Researcher: The target is a bacterial ArsR family transcriptional regulator: MLAATDRFETDLATLAEQAKALSHPARLRILQVLAERDECICGEIVDDLPLAQATVSRHLKKLKEAGLVQGTIDGPRVCYCLDRDALARLRGACDAFFGGLDLPAQPPSGECC

The starting binder is a nanobody: QVQLVESGGGLVQPGGSLRLSCAASGRGSPLDDFEAIAWFRQAPGQGLEAVATIAQFIDEIYYADSVKGRFTISRDNSKNTLYLQMNSLRAEDTAVYYCAAMGFDGSGSEYWGQGTLVTVSS

Structure prediction before any mutation:
């Protein structure tokens, strides 16, 4: 029996799953922290989260299930890093999706940094 | 919270086998939200050694080099029980064995059992 998401084009189902994974501020912050490193992080992510509690593992699990982070085992420890190729593909999928909606031109945004 | 209780330890001759069990209790599925579930051991006068680990979220298993090919870690999903099958036991496997359920490093989600003694002696 196929899952309900199989009623839609694969592109839309994948985009929806990845958008769902991004729909929590803790998970967005986790991605930012992981992006600050060139290598996988084995355990030190907690100090940088305002919601650093027993649920960090659940957020990492959701990001992993959506294919946005990669996990690997290093001895007895589990380490995570971004799946940078997957995130770049998600960026392109979002661009293609919104581009197909015939939206008006957006004024230039201000930059902070 | 989660409680972990080990059982199955005892005295065994070299070359023998034991199966350790770690029963988890708590609300719902007490092991499901931990990054790793594992067996550790501590021999007299030694530090803790990671023996075998299931990294649940990435579906990978780690074994210490000293036990590869002899020990097998497994989990019974329906019973919330972690197992360690220990075959071809050696004197150097004598230790107190602990099970653990661990969050992503330092998250405060670590739970440990009380330990079960395994003695391998003639």
């Amino acid at each position: 029996m196929l899952a309900a998401t199989d009623r839609f084009e694969t592109d839309l189902a994948t985009l929806a799953e990845q958008a769902k994974a991004l729909s929590h501020p803790a998970r967005l912050r986790i991605l930012q922290v992981l992006a600050e490193r060139d290598e996988c992080i084995c355990g030190e992510i907690v100090d940088d989260l305002p919601l650093a509690q027993a649920t960090v593992s659940r957020h990492l699990k959701k990001l992993k299930e959506a294919g946005l982070v990669q996990g690997t085992i290093d001895g007895p420890r589990v380490c995570y890093c971004l799946d940078r190729d997957a995130l770049a593909r998600l960026r392109g999928a979002c661009d293609a999706f919104f581009g197909g909606l015939d939206l008006p031109a957006q004024p230039p945004s201000g930059e902070c940094c | 919270q989660v409680q972990l209780v080990e059982s199955g330890g005892g005295l065994v001759q070299p070359g023998g086998s034991l199966r350790l069990s770690c029963a988890a209790s708590g609300r719902g599925s007490p092991l499901d939200d931990f990054e790793a579930i594992a067996w550790f051991r501590q021999a007299p006068g030694q530090g803790l050694e990671a023996v075998a680990t299931i990294a649940q979220f990435i579906d990978e298993i780690y074994y210490a080099d000293s036990v590869k090919g002899r020990f097998t870690i497994s989990r019974d999903n329906s019973k919330n029980t972690l197992y360690l099958q220990m075959n071809s036991l050696r004197a150097e496997d004598t230790a107190v064995y602990y099970c653990a359920a661990m969050g992503f490093d330092g998250s405060g989600s670590e739970y440990w059992g009380q330990g079960t003694l395994v003695t391998v002696s003639s």

How does it sit?

Modeller: All structures and outcomes here are computed, with no experiment to confirm them. Numbering is sequential along each chain, not an antibody scheme. In the binder's CDR1, Glu35 hydrogen-bonds to target Tyr80. CDR2 spans the target's Ser57 to Lys64 helix and the strand and turn from Gly71 to Pro76. In CDR3, Phe104 lies against target Ile45, Leu60 and Tyr80, and Asp105 pairs with target Arg77.

Researcher: What comes of changing aspartate 105 to arginine and glutamate 110 to phenylalanine, both in the binder's CDR3?

Modeller: Predicted binding is reduced. Glu110 has no stable partner, but Asp105 forms a salt bridge with target Arg77, which arginine might repel. The mutant cannot be placed reliably, and neither mutation is isolated.

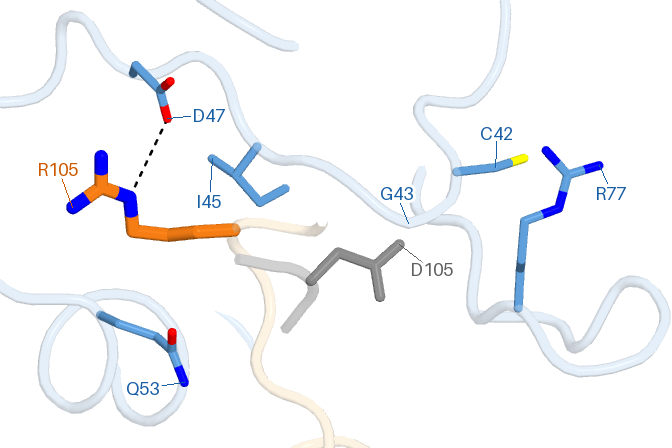
Aspartate 105 to arginine near target Gln53 and Arg77, with the old side chain gray, the new orange and target residues blue. Here and below, any dashes link polar atoms that lie close in one sampled model; only those that persist from model to model count as bonds in the text.

Researcher: And tyrosine 62 to leucine, in CDR2?

Modeller: It scores far below the start. The ring rests on target Ile73, Gly75 and Pro76. Leucine probably cannot cover that turn as a flat ring does, though its pose is uncertain.

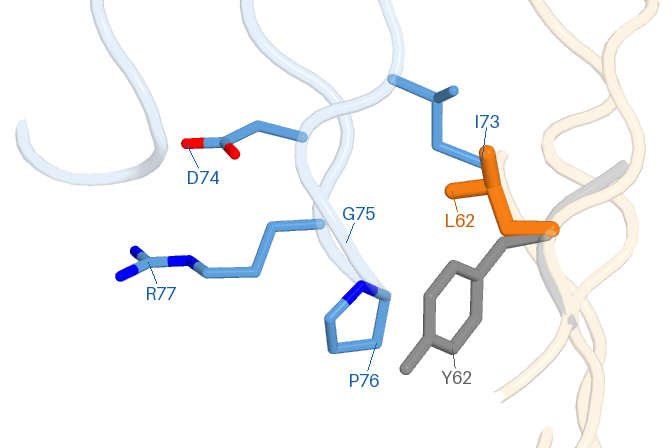
Tyrosine 62 to leucine, overlaid on the earlier pose, by target Ile73, Gly75 and Pro76.

Researcher: What about phenylalanine 57 to arginine, in CDR2, with aspartate 105 to asparagine?

Modeller: The pair is predicted to be deleterious, and yields no trustworthy pose. Phe57 lies against target Ser57 and Lys61, so arginine could bring like charges together, while neutral asparagine cannot keep the salt bridge.

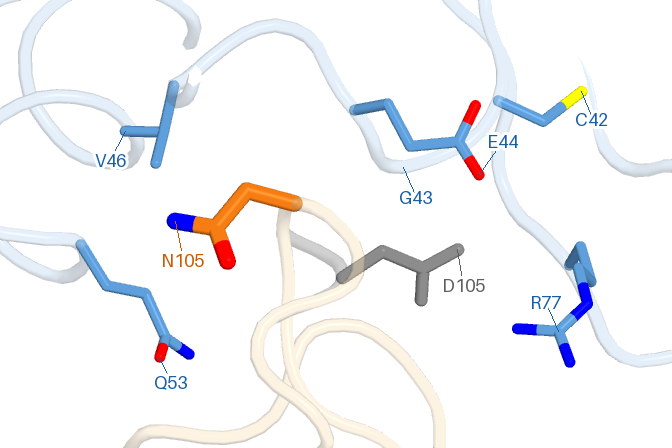
Aspartate 105 to asparagine near target Gln53 and Arg77.

Researcher: Alanine 36 to leucine in CDR1, with isoleucine 58 to leucine in CDR2?

Modeller: Predicted binding is improved, and this becomes the baseline for further mutants. Leu36 brushes target Pro76 to Val78, where alanine has no lasting contact, and Leu58 trades target Tyr80 for Val78. Binder Phe104 gains a backbone hydrogen bond with target Val78, and Asp105 bonds to target Gln53. Either leucine may tighten the fit.

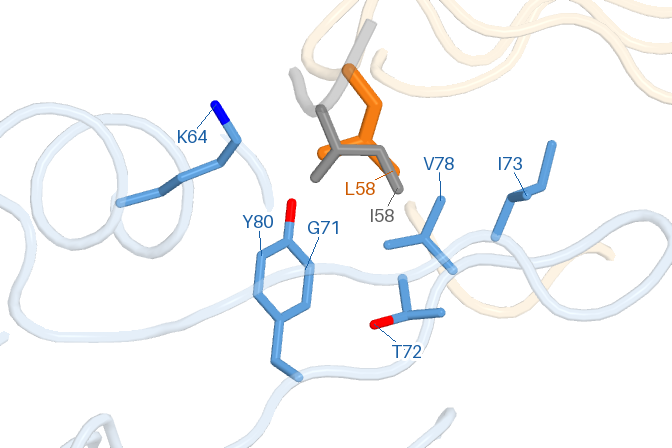
Isoleucine 58 to leucine among target Lys64, Ile73, Val78 and Tyr80.

Researcher: How about glutamate 35 to glutamine with glutamate 60 to proline, the latter in CDR2?

Modeller: That mutant is predicted to bind far worse. Glu35 hydrogen-bonds to target Ser57 and Tyr80, and Glu60 leans on target Ile73. Losing the charge could weaken those bonds, and proline could distort CDR2, but the new arrangement is unresolved.

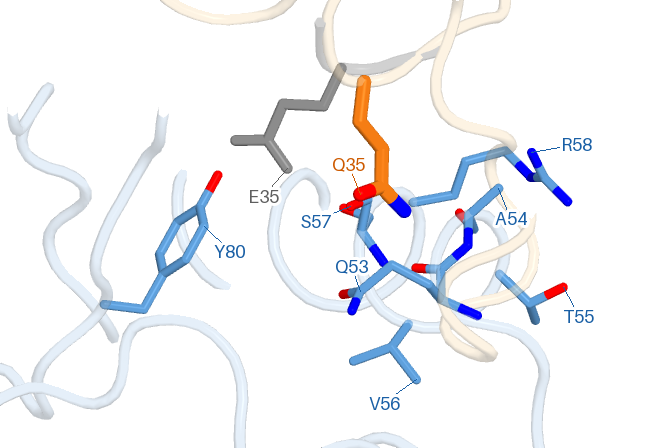
Glutamate 35 to glutamine, overlaid on the earlier pose, near target Ser57 and Tyr80.

Researcher: Take leucine 36 to isoleucine, tyrosine 62 to glutamate, phenylalanine 104 to tyrosine and aspartate 105 to proline together.

Modeller: They are expected to reduce affinity greatly. The Tyr62 ring goes, a hydroxyl is added where Phe104 meets nonpolar target Ile45, Val56 and Leu60, and proline cannot repeat aspartate's bond to target Gln53. With no dependable pose, any of these could be responsible.

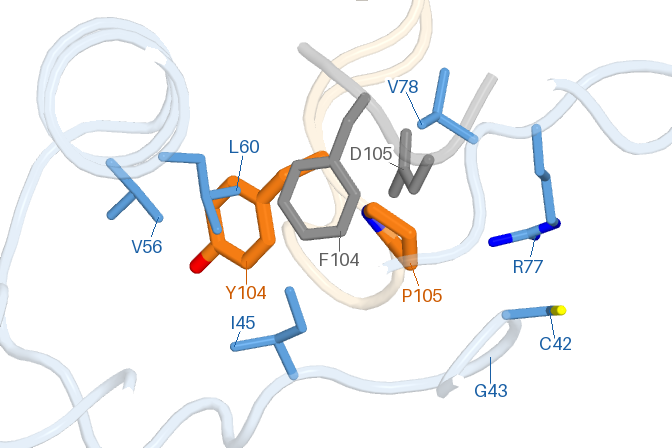
Phenylalanine 104 to tyrosine and aspartate 105 to proline near target Gly43, Ile45, Val56 and Leu60.

Researcher: What does methionine 102 to arginine do in CDR3?

Modeller: It scores below the baseline. Neither side chain engages the target consistently, so the cause seems indirect. Binder Asp33 loses contact with target Arg58, although Glu60 gains a bond to the target's Ile73 backbone.

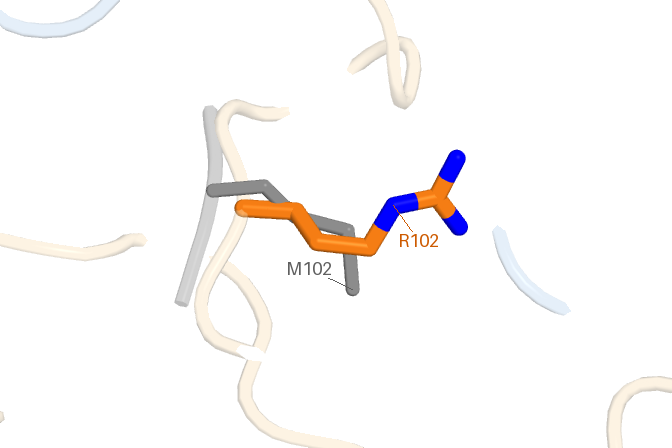
Methionine 102 to arginine, with no target residue close enough to draw.

Researcher: And aspartate 105 to arginine alone?

Modeller: Predicted binding is sharply reduced. Aspartate sits against target Gly43 and bonds to Gln53. A long, positive side chain may not fit there in this orientation, and no clear alternative pose emerges.

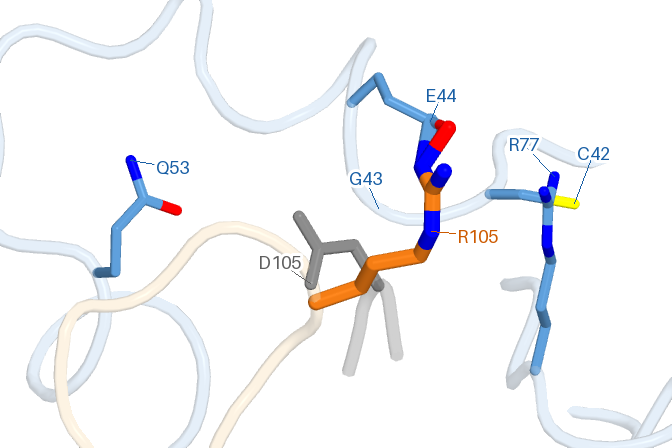
Aspartate 105 to arginine near target Gly43, Gln53 and Arg77.

Researcher: Phenylalanine 57 to glutamine, with leucine 58 to isoleucine?

Modeller: This is predicted to be strongly deleterious. It removes the ring from target Ser57 and Lys61 and reshapes the side chain against target Ile73 and Val78. That may loosen CDR2, but the mutant's placement is too uncertain to tell.

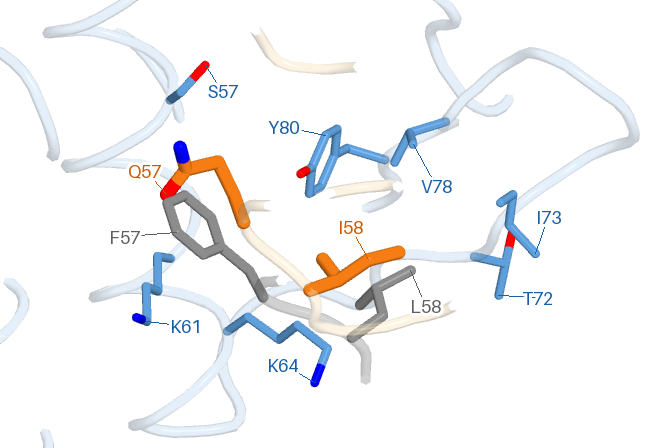
Leucine 58 to isoleucine and phenylalanine 57 to glutamine near target Ser57, Lys61 and Ile73.

Researcher: What of glutamate 35 to isoleucine?

Modeller: It scores far below the baseline, without a settled pose. A hydrocarbon side chain cannot replace the hydrogen bonds to target Ser57 and Tyr80, which suggests this position needs an acceptor.

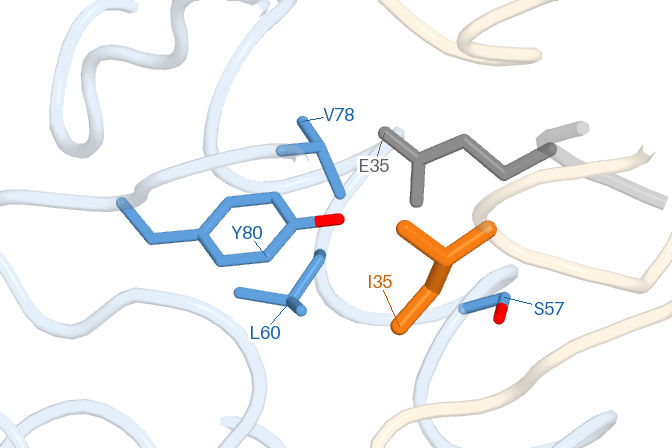
Glutamate 35 to isoleucine near target Ser57, Val78 and Tyr80.

Researcher: Consider phenylalanine 57 to glutamine, glutamate 60 to lysine, methionine 102 to arginine and glutamate 110 to phenylalanine.

Modeller: Together they are expected to enhance affinity, and all are carried forward. The pose shifts. Gln57 keeps the ring's partners and adds a hydrogen bond to target Ser57. Lys60 stays on target Ile73 and bonds to the Gly71 backbone. Previously unengaged, position 102 now bonds to the target's Pro76 backbone, while Phe110 covers that proline, whereas glutamate only grazes target Ala54. All but Lys60 appear in earlier losing mutants, so context probably matters, and none earns sole credit.

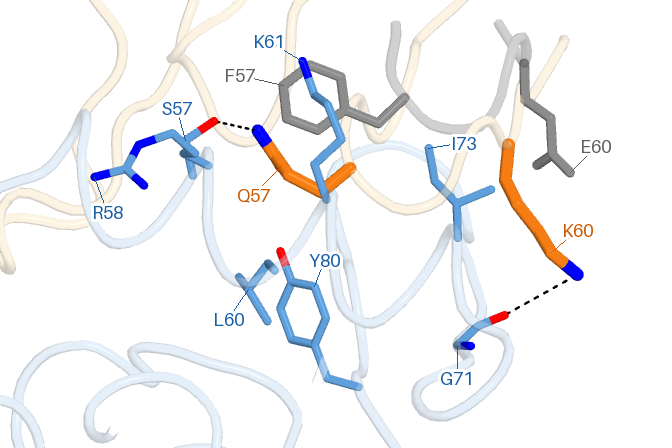
Phenylalanine 57 to glutamine and glutamate 60 to lysine near target Ser57, Lys61, Gly71 and Ile73.

Researcher: How does aspartate 105 to arginine fare on this baseline?

Modeller: Here it is predicted to be beneficial, and it is kept. Aspartate now only skims target Gln53, whereas arginine donates hydrogen bonds to the backbone of target Val46, Leu49 and Leu51. The shifted pose plausibly brings that loop's carbonyls within reach, explaining the reversal.

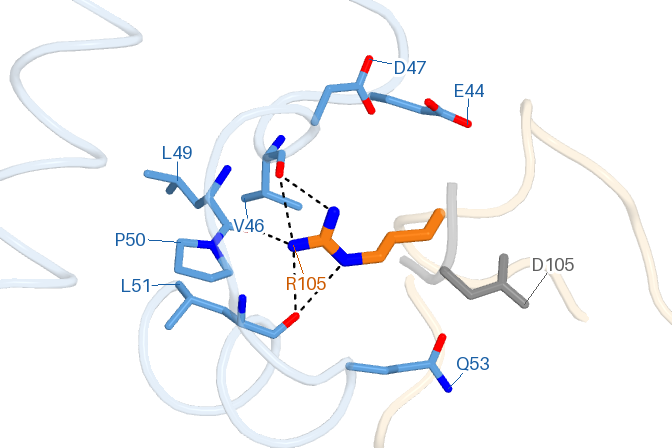
Aspartate 105 to arginine beside target Val46, Leu49 and Leu51.

Researcher: And leucine 58 to isoleucine by itself?

Modeller: The mutant is predicted to bind worse. Both isomers touch target Gly71 and Tyr80, but isoleucine exchanges Gln70 for Thr72. Branching nearer the backbone seems to suit this strand less well.

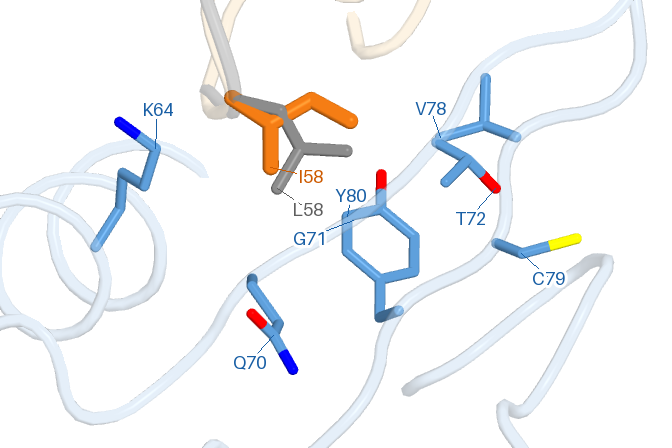
Leucine 58 to isoleucine by target Gln70, Gly71, Thr72 and Tyr80.

Researcher: Isoleucine 54 to methionine in CDR2, with phenylalanine 110 to tryptophan?

Modeller: Predicted binding is greatly reduced. Position 54 still grazes target Ile73, and tryptophan touches target Pro76 more fully, so local contacts do not explain it. Elsewhere, binder Ser29 loses its bond to target Gln53, and Ala55 its packing against target Val78.

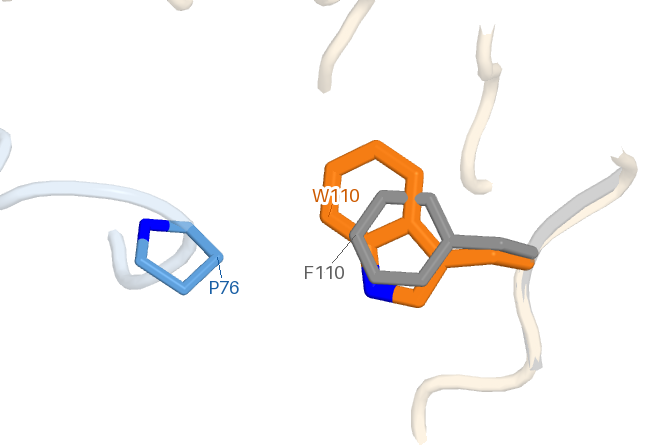
Phenylalanine 110 to tryptophan beside target Pro76.

Researcher: What about glutamine 57 to phenylalanine, leucine 58 to isoleucine, glycine 103 to tyrosine and arginine 105 to aspartate?

Modeller: That set scores far below the baseline. The binder shifts, and Tyr103 in CDR3 covers target Gln53, Ala54 and Ser57, where glycine hardly makes contact. However, the hydrogen bonds from Gln57 and Arg105 disappear, and the added packing apparently cannot compensate.

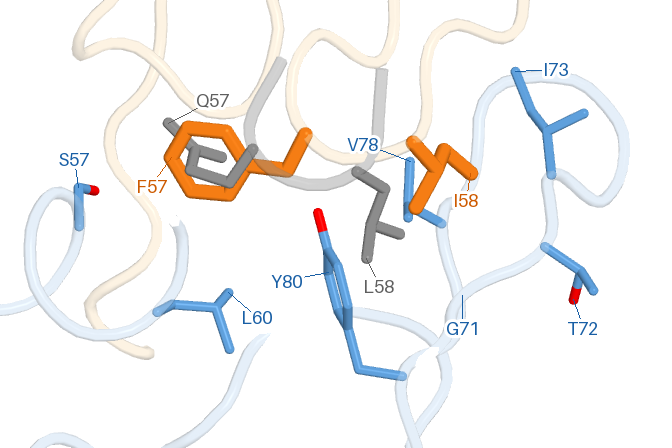
Leucine 58 to isoleucine and glutamine 57 to phenylalanine near target Ser57, Leu60, Ile73 and Tyr80.

Researcher: And just glycine 103 to tyrosine with arginine 105 to aspartate?

Modeller: These are expected to reduce affinity. Tyrosine rests on target Gln53, but the short aspartate gives up arginine's backbone bonds, and binder Asp32 loses its salt bridge with target Lys61. Losing arginine probably contributes; tyrosine's own effect is not isolated.

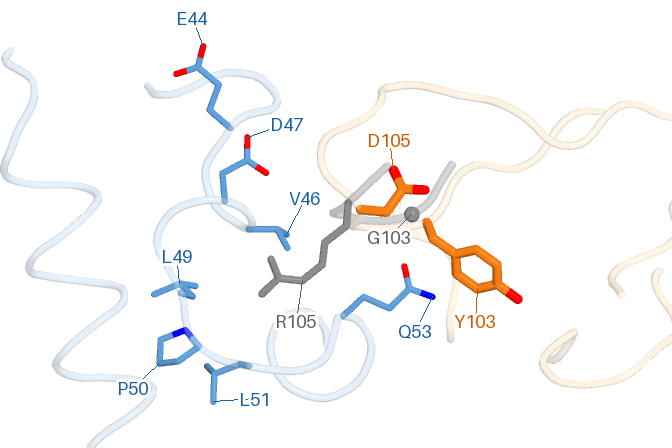
Arginine 105 to aspartate and glycine 103 to tyrosine near target Val46, Leu49, Leu51 and Gln53.

Researcher: Isoleucine 61 to valine, in CDR2?

Modeller: Predicted binding is essentially unchanged, so the baseline keeps isoleucine. Either residue only brushes target Ile73, which may be why trimming a carbon matters little.

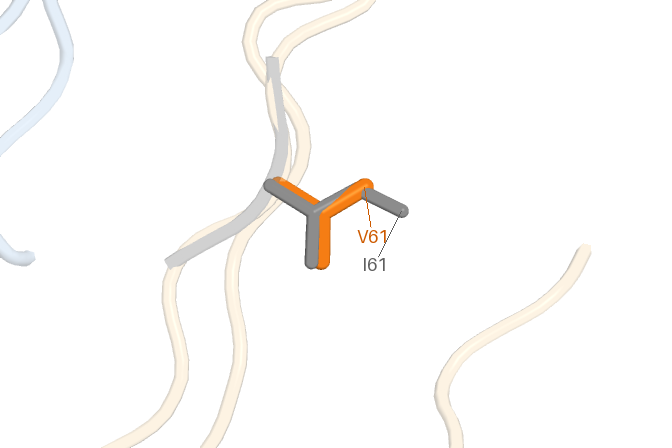
Isoleucine 61 to valine, with no target residue near enough to show.

Researcher: Which design is best overall?

Modeller: The one carrying Leu36, Gln57, Leu58, Lys60, Arg102, Arg105 and Phe110. Its interface is confidently modelled, and it is predicted to bind far better than the start: QVQLVESGGGLVQPGGSLRLSCAASGRGSPLDDFELIAWFRQAPGQGLEAVATIAQQLDKIYYADSVKGRFTISRDNSKNTLYLQMNSLRAEDTAVYYCAARGFRGSGSFYWGQGTLVTVSS

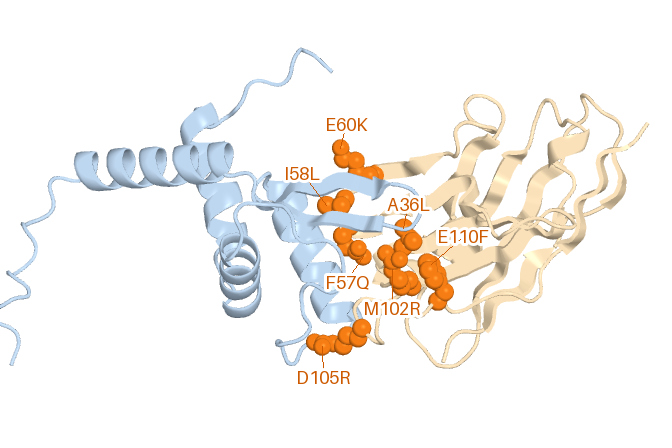
The final complex, with the target pale blue, the binder pale orange and side chains that differ from the start as orange spheres.

Researcher: So what does this target want from a binder?

Modeller: The predictions favor nonpolar packing combined with hydrogen bonds to exposed target backbone. For packing, they favor an aromatic Tyr62 against target Ile73 and Gly75, leucine at 58 along the Gly71 strand, and Leu36 by target Pro76. Phe104 sits on target Val56 and Leu60, though it is never varied alone.

For polar contacts, they favor an acceptor, Glu35, facing target Tyr80, Gln57 facing target Ser57, and long donors, Arg102 and Arg105, reaching the target backbone at Pro76 and the Val46 to Leu51 loop. Avoid a hydrophobic residue at 35, isoleucine at 58, losing the ring at 62, and pairing Met54 with Trp110. Avoid also adding either arginine without the accompanying mutations, since each alone lowers predicted binding before the pose shifts.